Reshaping a minibinder for a YdhR family protein

We start with a helical minibinder of 87 residues, modelled against a YdhR family protein from Cyanophyceae. Every structure and binding verdict here comes from computation, with nothing measured.

The target: MIAVLVQFKLPASMTREHVKELFADIAFMFFDIPGLIRKYFLLAEDTDTVGGVYLWRSRQDAERYYTENFRLSIREQFGSEPFIIYFESPVVVDNMTGEAIAIS

The starting binder: SFDELIREIVRFFRNGDADSERIKELMKEFFRERGIDFDEDDFDELFDELLSEEEKRRLKRLDDRELTRRLRRTVARMGRRFSKLKK

In silico complex, binder last:
């Protein structure tokens, strides 16, 4: 599995409360994205940094998602450049299901 | 909520009332409540493509778990098509 951290800055015109509502309103659109296993919508506790952590089945699935169009969407919506970091994630433990998922 | 929307559509399929106009109105209300704007004709065209009468007949034969999964996929795809976010 591949985990990807995406970080970007909120514009001064957006409040954290507005972004929380926006995240809640758009979350349904992330169902059944090819290769996406899990996504966290994230707000940093003490800064204007927001973003997400995504868990992907493969690097290819992740690379197909984080395109120039993805970057442009964040620039148009939030006015900042996203910082995107890939991590290999060989094991995922899920205590809500009681399962550990290992992918080779 | 999304889960409530999907449960209501599943109920329509099980009660023999999977009428396209009723399902469309539920979905349109759901999208409007979330600030997702759409052209009515574009919505109807995409809906009829994705949930044709032939597709609805196939969906009626699925168990509740699979029907729910297929409906979630359809609504999410339509949301992605009309949302300005993550186009």
């Amino acid at each position: 599995m591949i985990a990807v951290l995406v970080q970007f800055k909120l514009p001064a015109s957006m409040t954290r409360e507005h972004v929380k509502e926006l995240f809640a309103d758009i979350a349904f659109m992330f169902f059944d994205i090819p290769g996406l296993i899990r996504k966290y919508f994230l707000l940093a506790e003490d800064t204007d940094t927001v973003g997400g952590v995504y868990l992907w089945r493969s690097r290819q699935d992740a690379e197909r998602y984080y395109t120039e169009n993805f970057r442009l969407s964040i620039r148009e919506q939030f006015g900042s450049e996203p910082f995107i970091i890939y991590f290999e994630s060989p094991v995922v433990v899920d205590n809500m299901t009681g399962e550990a998922i290992a992918i080779s | 909520s999304f889960d409530e929307l999907i449960r209501e559509i599943v109920r329509f399929f099980r009660n023999g009332d999977a009428d396209s106009e009723r399902i469309k109105e539920l979905m349109k209300e759901f999208f409007r409540e979330r600030g997702i704007d759409f052209d009515e004709d574009d919505f109807d065209e995409l809906f009829d493509e994705l949930l044709s009468e032939e597709e609805k007949r196939r969906l009626k034969r699925l168990d509740d778990r699979e029907l729910t999964r297929r409906l979630r996929r359809t609504v999410a795809r339509m949301g992605r098509r009309f949302s300005k976010l993550k186009k």

The binder gathers Phe2, Phe30, Phe31, Arg34, Ile36 and Val75 around the target's Phe28. Its fifth helix runs along the target's Met29, Phe31, Asp32 and Ile33, and its tail reaches the target's Leu22, Ile26, Ser73 and Gln77. Each candidate makes substitutions in the binder and is compared with the incumbent, the best design so far.

Candidate 1. Glycines replace Arg73, salt-bridged to the target's Asp32, and Ala76, against target Met29 and Phe31. Aspartate replaces Lys84, which grazes target Ser73, and isoleucine replaces Leu85, against target Leu22, Ile26 and Gln77. The model says the interface strengthens, and all four substitutions carry forward. Ile85 keeps only target Ile26, but the binder's Arg77 takes over the salt bridge and Arg80 gains a hydrogen bond to that aspartate's backbone. The glycines may let the helix settle differently, though no substitution is isolated.

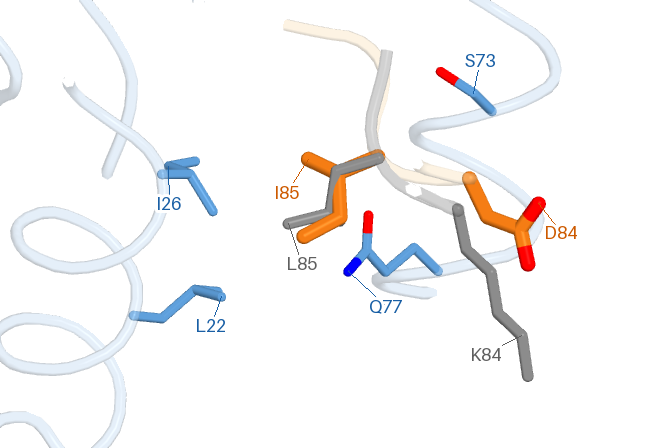
Isoleucine for Leu85 and aspartate for Lys84 near target Leu22, Ile26, Ser73 and Gln77, with old side chains gray, new ones orange and target residues blue. Only one of the repeated predictions is pictured each time, with dashes for its possible hydrogen bonds; the text counts only contacts that most of the models share.

Candidate 2. We put lysine in place of Phe31, proline in place of Ser83, leucine in place of Ile85 and alanine in place of Lys86. The old residues touch the target's Phe28, Met29, Ile26 and Ser73, respectively. The predicted outcome is a steep decline, with no dependable placement of the binder. A charge in the aromatic cluster or a proline constraining the tail could be responsible.

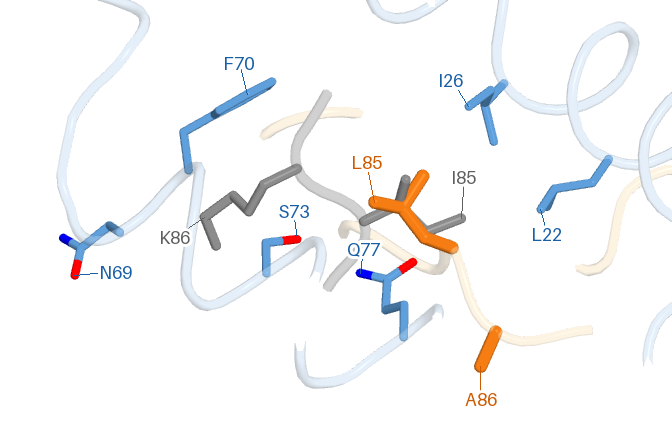
Leucine for Ile85 and alanine for Lys86, with target Ile26, Phe70 and Ser73.

Candidate 3. Tryptophan replaces Phe2, against target Phe28 and Phe31; leucine replaces Ile36, against target Phe28 and Met29; and methionine replaces Ile85, against target Ile26. If tested, this should come out behind the incumbent. Trp2 keeps its partners and Met85 adds target Gln77, but Leu36 leaves target Phe28 and the binder's Arg34 leaves target Asp25. The new shapes perhaps disturb the fit around Phe28.

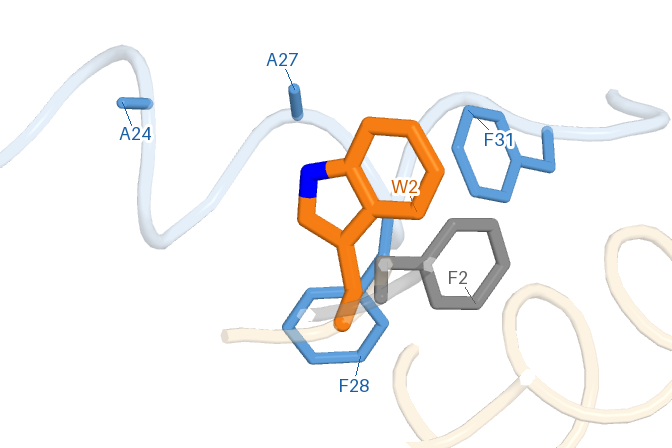
Tryptophan for Phe2, beside target Phe28 and Phe31.

Candidate 4. Methionine replaces Arg80, which hydrogen-bonds to the target backbone at Met29, Phe31 and Asp32. Methionine also replaces Ile85, and alanine replaces Lys87; both old residues touch target Ile26. This variant is predicted to bind about equally well, so the incumbent stays. Met80 gives up the hydrogen bonds, while Met85 adds target Leu22, Gln77 and Phe78, and Ala87 meets target Phe8 and Ile74. Nonpolar gains may offset polar losses.

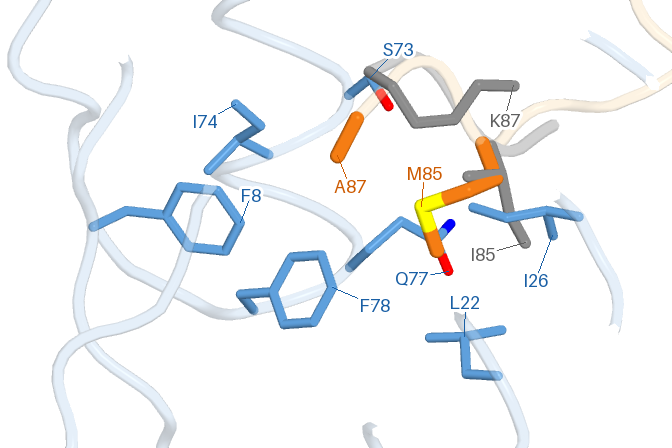
Alanine for Lys87 and methionine for Ile85, among target Phe8, Leu22, Ile26, Ile74 and Phe78.

Candidate 5. Lysine replaces Gly73, which just brushes target Phe31 and Asp32, and tryptophan replaces Arg77, the salt-bridge partner of that aspartate. The model says the interface weakens sharply, and it cannot place the binder reliably. Plausibly, a bulky neutral ring serves the target's carboxylate poorly and the new lysine fails to compensate.

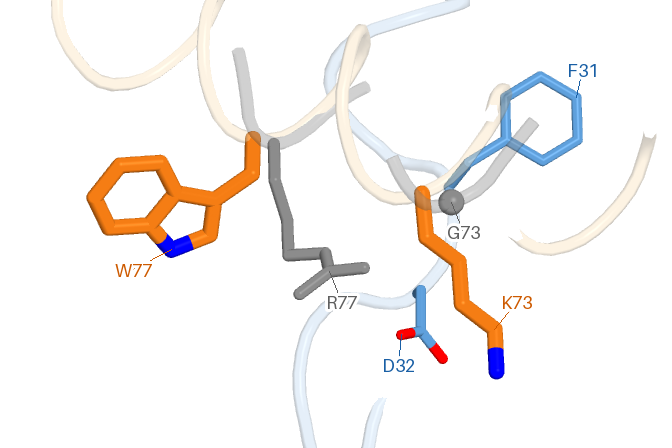
Lysine for Gly73 and tryptophan for Arg77, near target Phe31 and Asp32.

Candidate 6. Tyrosine replaces Phe31 and glutamine replaces Ile36, both neighbours of the target's Phe28. Another tyrosine replaces Arg80, with its hydrogen bonds to the target backbone. Predicted binding falls a long way, and no trustworthy arrangement emerges. Polar groups may be costly to bury beside Phe28, although losing the arginine could also matter.

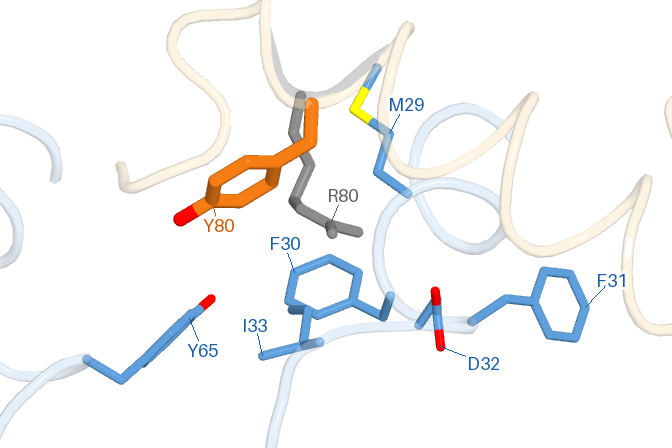
Tyrosine for Arg80, beside the target stretch from Met29 to Ile33.

Candidate 7. Isoleucine replaces Phe31, against target Phe28, and tyrosine replaces Asp84, near target Ser73. Lysines replace Arg34, against target Asp25, and the backbone-bonding Arg80. In a test, we would expect this to trail the incumbent. Lys34 forms a salt bridge with target Asp25, and Tyr84 reaches target Gln77. However, Ile31 scarcely reaches target Phe28, and Lys80 exchanges the backbone bonds for a hydrogen bond to target Tyr65. Those losses probably outweigh the gains.

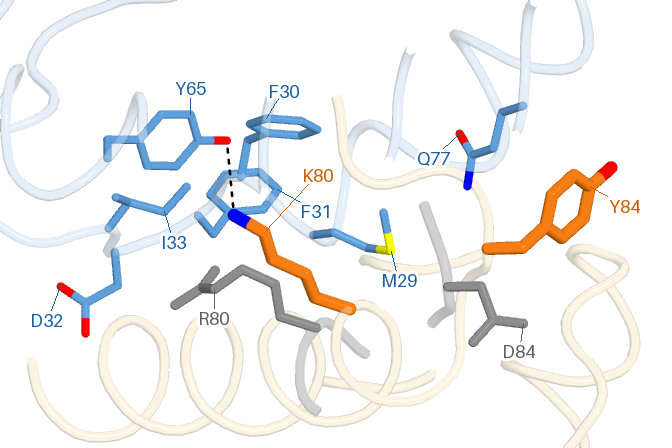
Lysine for Arg80 and tyrosine for Asp84, with target Met29, Asp32, Tyr65 and Gln77.

Candidate 8. Arginine and alanine return in place of Gly73 and Gly76, which hardly touch the target. Valine replaces Lys87, which lies against target Ile26 and bonds through its backbone to target Tyr54 and Tyr65. The variant is modelled as roughly as effective as the incumbent, which stays. Arg73 and Ala76 recover their original contacts, and Val87 finds target Phe8, Phe23, Phe41, Gly51 and Phe78, but Arg80 loses its bond to target Asp32. Either the glycines matter little or the valine offsets their loss.

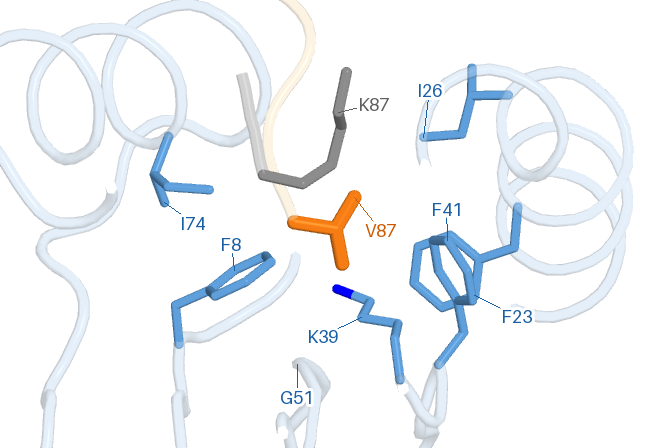
Valine for Lys87, among target Phe8, Phe23, Phe41 and Gly51.

Candidate 9. Valine replaces Phe2, against target Phe28 and Phe31, and tyrosine replaces Arg34, against target Asp25. Methionine replaces Gly76, just short of target Met29, and leucine replaces Lys87, against target Ile26. The model reports a far weaker interface, with the binder's position uncertain. Valine may leave a gap, or methionine may crowd the helix against the target; we cannot tell which substitution is responsible.

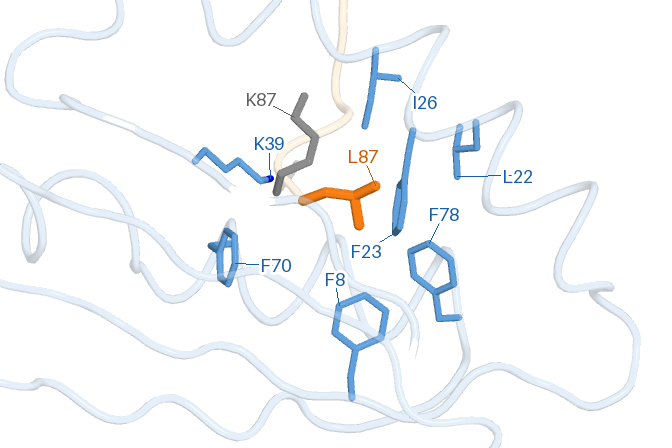
Leucine for Lys87, with target Leu22, Phe23, Ile26, Phe70 and Phe78.

Candidate 10. We put isoleucine in place of Arg14, which has no lasting target contact, tyrosine in place of Lys86, against target Ser73, and phenylalanine in place of Lys87, against target Ile26. The predicted outcome is an improvement, and this becomes the incumbent. Phe87 nestles among target Leu22, Phe23, Ile26, Phe70, Ser73, Ile74, Gln77 and Phe78, its backbone bonding to target Lys39 and Tyr54. Tyr86 meets target Tyr65, Asn69 and Phe70, while Ile14 stays clear. Filling a largely nonpolar pocket with a ring is the likeliest explanation.

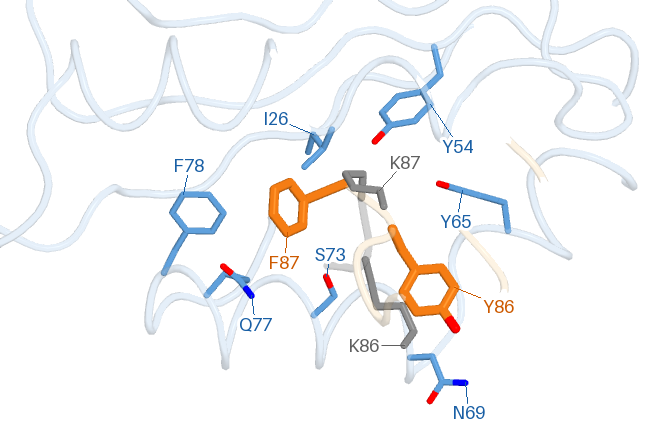
Phenylalanine for Lys87 and tyrosine for Lys86, with target Ile26, Tyr54, Tyr65, Asn69 and Phe78.

Candidate 11. Methionine replaces Phe12, which has no persistent target contact, and lysine returns in place of Tyr86, against target Asn69 and Phe70. If tested, this should finish ahead of the incumbent, so both substitutions carry forward. Lys86 lies along target Phe70 and Ser73 and adds a backbone bond to that serine, while Ile85 gains target Gln77. The tail may be better seated, though Met12, still off the interface, could contribute indirectly.

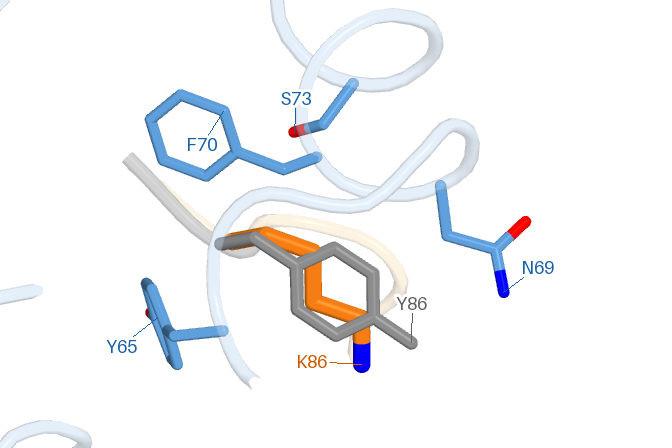
Lysine for Tyr86, beside target Tyr65, Asn69, Phe70 and Ser73.

Candidate 12. Methionine replaces Phe2 and leucine replaces Ile36, both against target Phe28. Methionine also replaces Lys86, along target Phe70 and Ser73. This variant is a weaker predicted binder. Met2 and Leu36 keep their partners, but Met86 shifts toward target Tyr65 and Asn69. The binder's Asp84, Ile85 and Phe87 lose target Ser73, Gln77 and Phe70, respectively, which suggests a loosened tail.

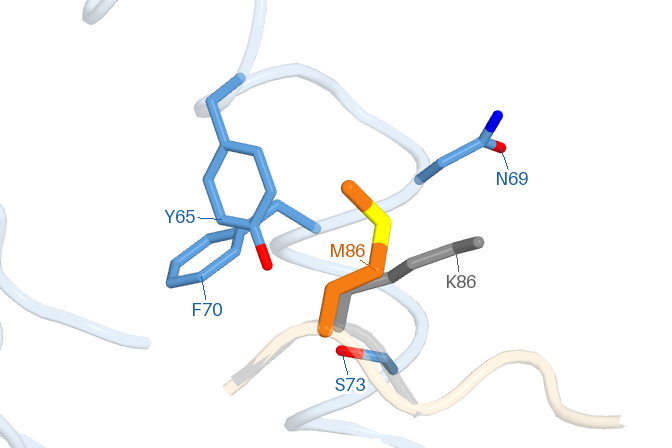
Methionine for Lys86, beside target Tyr65, Asn69, Phe70 and Ser73.

Candidate 13. Leucine replaces Phe30 and methionine replaces Arg34, both against target Phe28. Asparagine replaces Asp84, backbone-bonded to target Ser73, and alanine replaces the pocket-filling Phe87. The model says the interface weakens greatly. Met34 and Asn84 keep their contacts, but Leu30 and the binder's Ile36 leave target Phe28, and Ala87 rests against only target Phe8 and Ile74. Both hydrophobic anchors probably suffer.

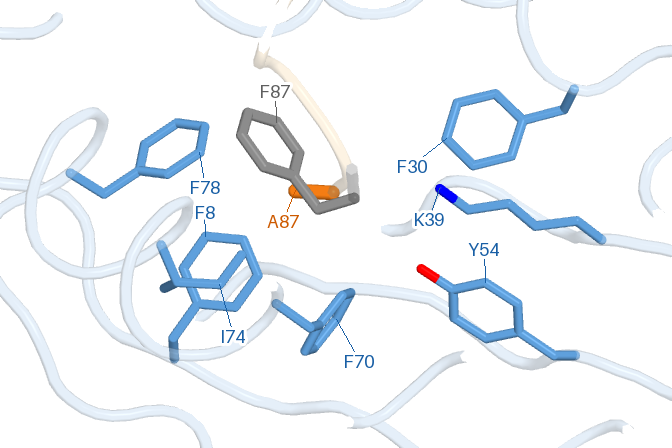
Alanine for Phe87, with target Phe8, Lys39, Tyr54, Ile74 and Phe78.

Candidate 14. Tryptophan replaces Phe31, against target Phe28, and glutamine replaces Lys86, along target Phe70 and Ser73. The expected result for binding is a decline. Trp31 keeps its partner and Gln86 bonds to the backbone of target Phe70, but positions 84 and 86 both lose target Ser73, and Ile85 loses target Met29 and Gln77. Again, a tail without that lysine seems less well seated, though the larger ring may share the cost.

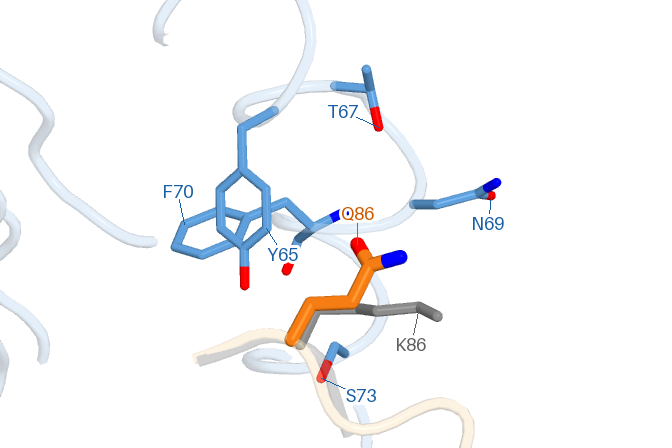
Glutamine for Lys86, beside target Tyr65, Asn69, Phe70 and Ser73.

Candidate 15. Isoleucine replaces Arg80, bonded to the target backbone at Met29, Phe31 and Asp32, and asparagine replaces Asp84, bonded to target Ser73. Put to a test, this should fall far behind the incumbent. Asn84 keeps its bond, but Ile80 offers only nonpolar contact, and Phe87 slides from target Leu22 and Ile26 toward Phe8, Phe41 and Gly51. Methionine at 80 is tolerated in candidate 4, so the missing bonds may not be the whole story; isoleucine's branching or the lost charge at 84 could matter.

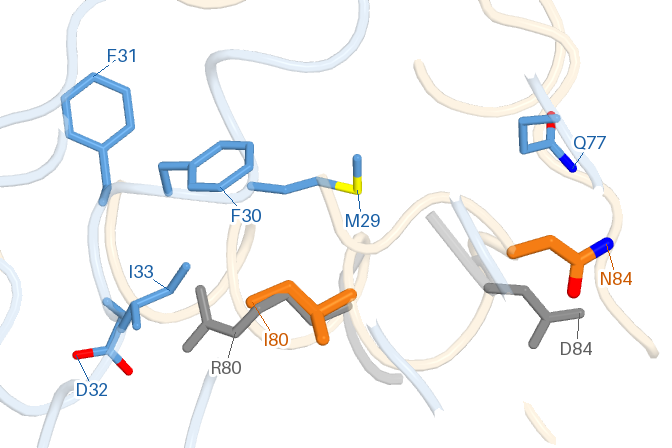
Isoleucine for Arg80 and asparagine for Asp84, with target Met29, Asp32, Ile33 and Gln77.

Candidate 16. Methionine replaces Phe30, against target Phe28; glutamine replaces Gly73, grazing target Asp32; and threonine replaces Ile85, against target Ile26, Met29 and Gln77. This variant is computed to bind less well. Met30 and Gln73 touch those same partners, but Thr85 keeps only target Ile26, and Phe87 drifts from target Leu22, Ile26 and Ser73 toward Val6 and Phe8. A smaller, more polar residue at 85 may brace the tail poorly.

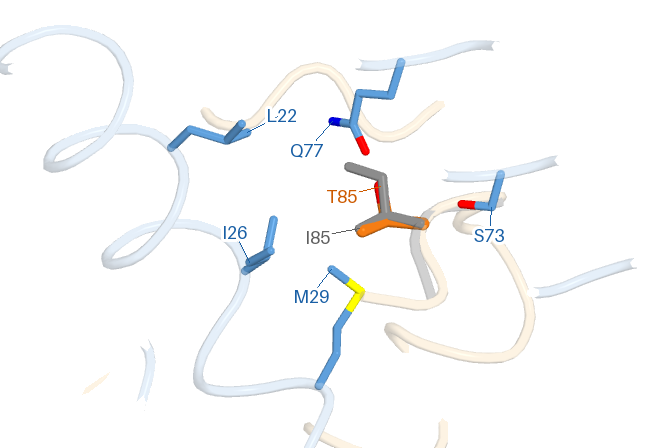
Threonine for Ile85, with target Leu22, Ile26, Met29 and Gln77.

The best design overall is candidate 11, with a confidently modelled interface and far better predicted binding than the start. Its substitutions leave the binder with Met12, Ile14, Gly73, Gly76, Asp84, Ile85 and Phe87.

Its sequence: SFDELIREIVRMFINGDADSERIKELMKEFFRERGIDFDEDDFDELFDELLSEEEKRRLKRLDDRELTRRLRGTVGRMGRRFSDIKF

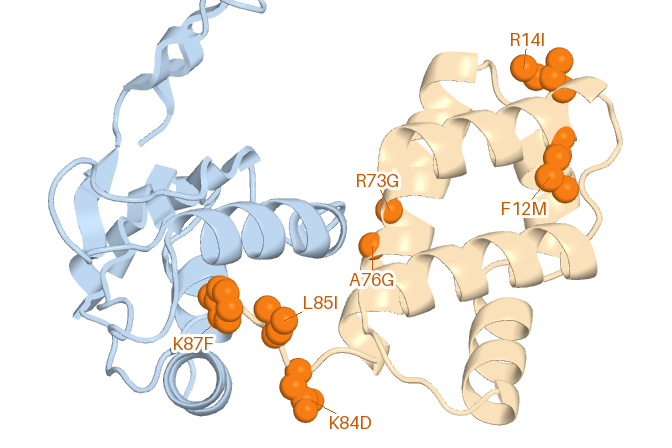
The whole final complex, with the target pale blue, the binder pale orange and side chains that differ from the start as orange spheres.

So what does this target want? The substitutions come in groups, so these are inferences. The predictions favor two hydrophobic anchors. One surrounds the target's Phe28 with the binder's Phe2, Phe30, Phe31, Ile36 and Val75, flanked by Arg34. The other sets a phenylalanine at binder position 87 into the pocket lined by target Leu22, Phe23, Ile26, Phe70, Ile74 and Phe78, supported by a nonpolar Ile85, with Asp84 and Lys86 backbone-bonded to target Ser73. Between the anchors, they favor an arginine paired with target Asp32, Arg80 bonding to the neighbouring target backbone, and a small residue at 76. They argue against resizing the binder's rings or adding polarity around target Phe28, removing the charges at 77, 84 or 86, and leaving the pocket underfilled.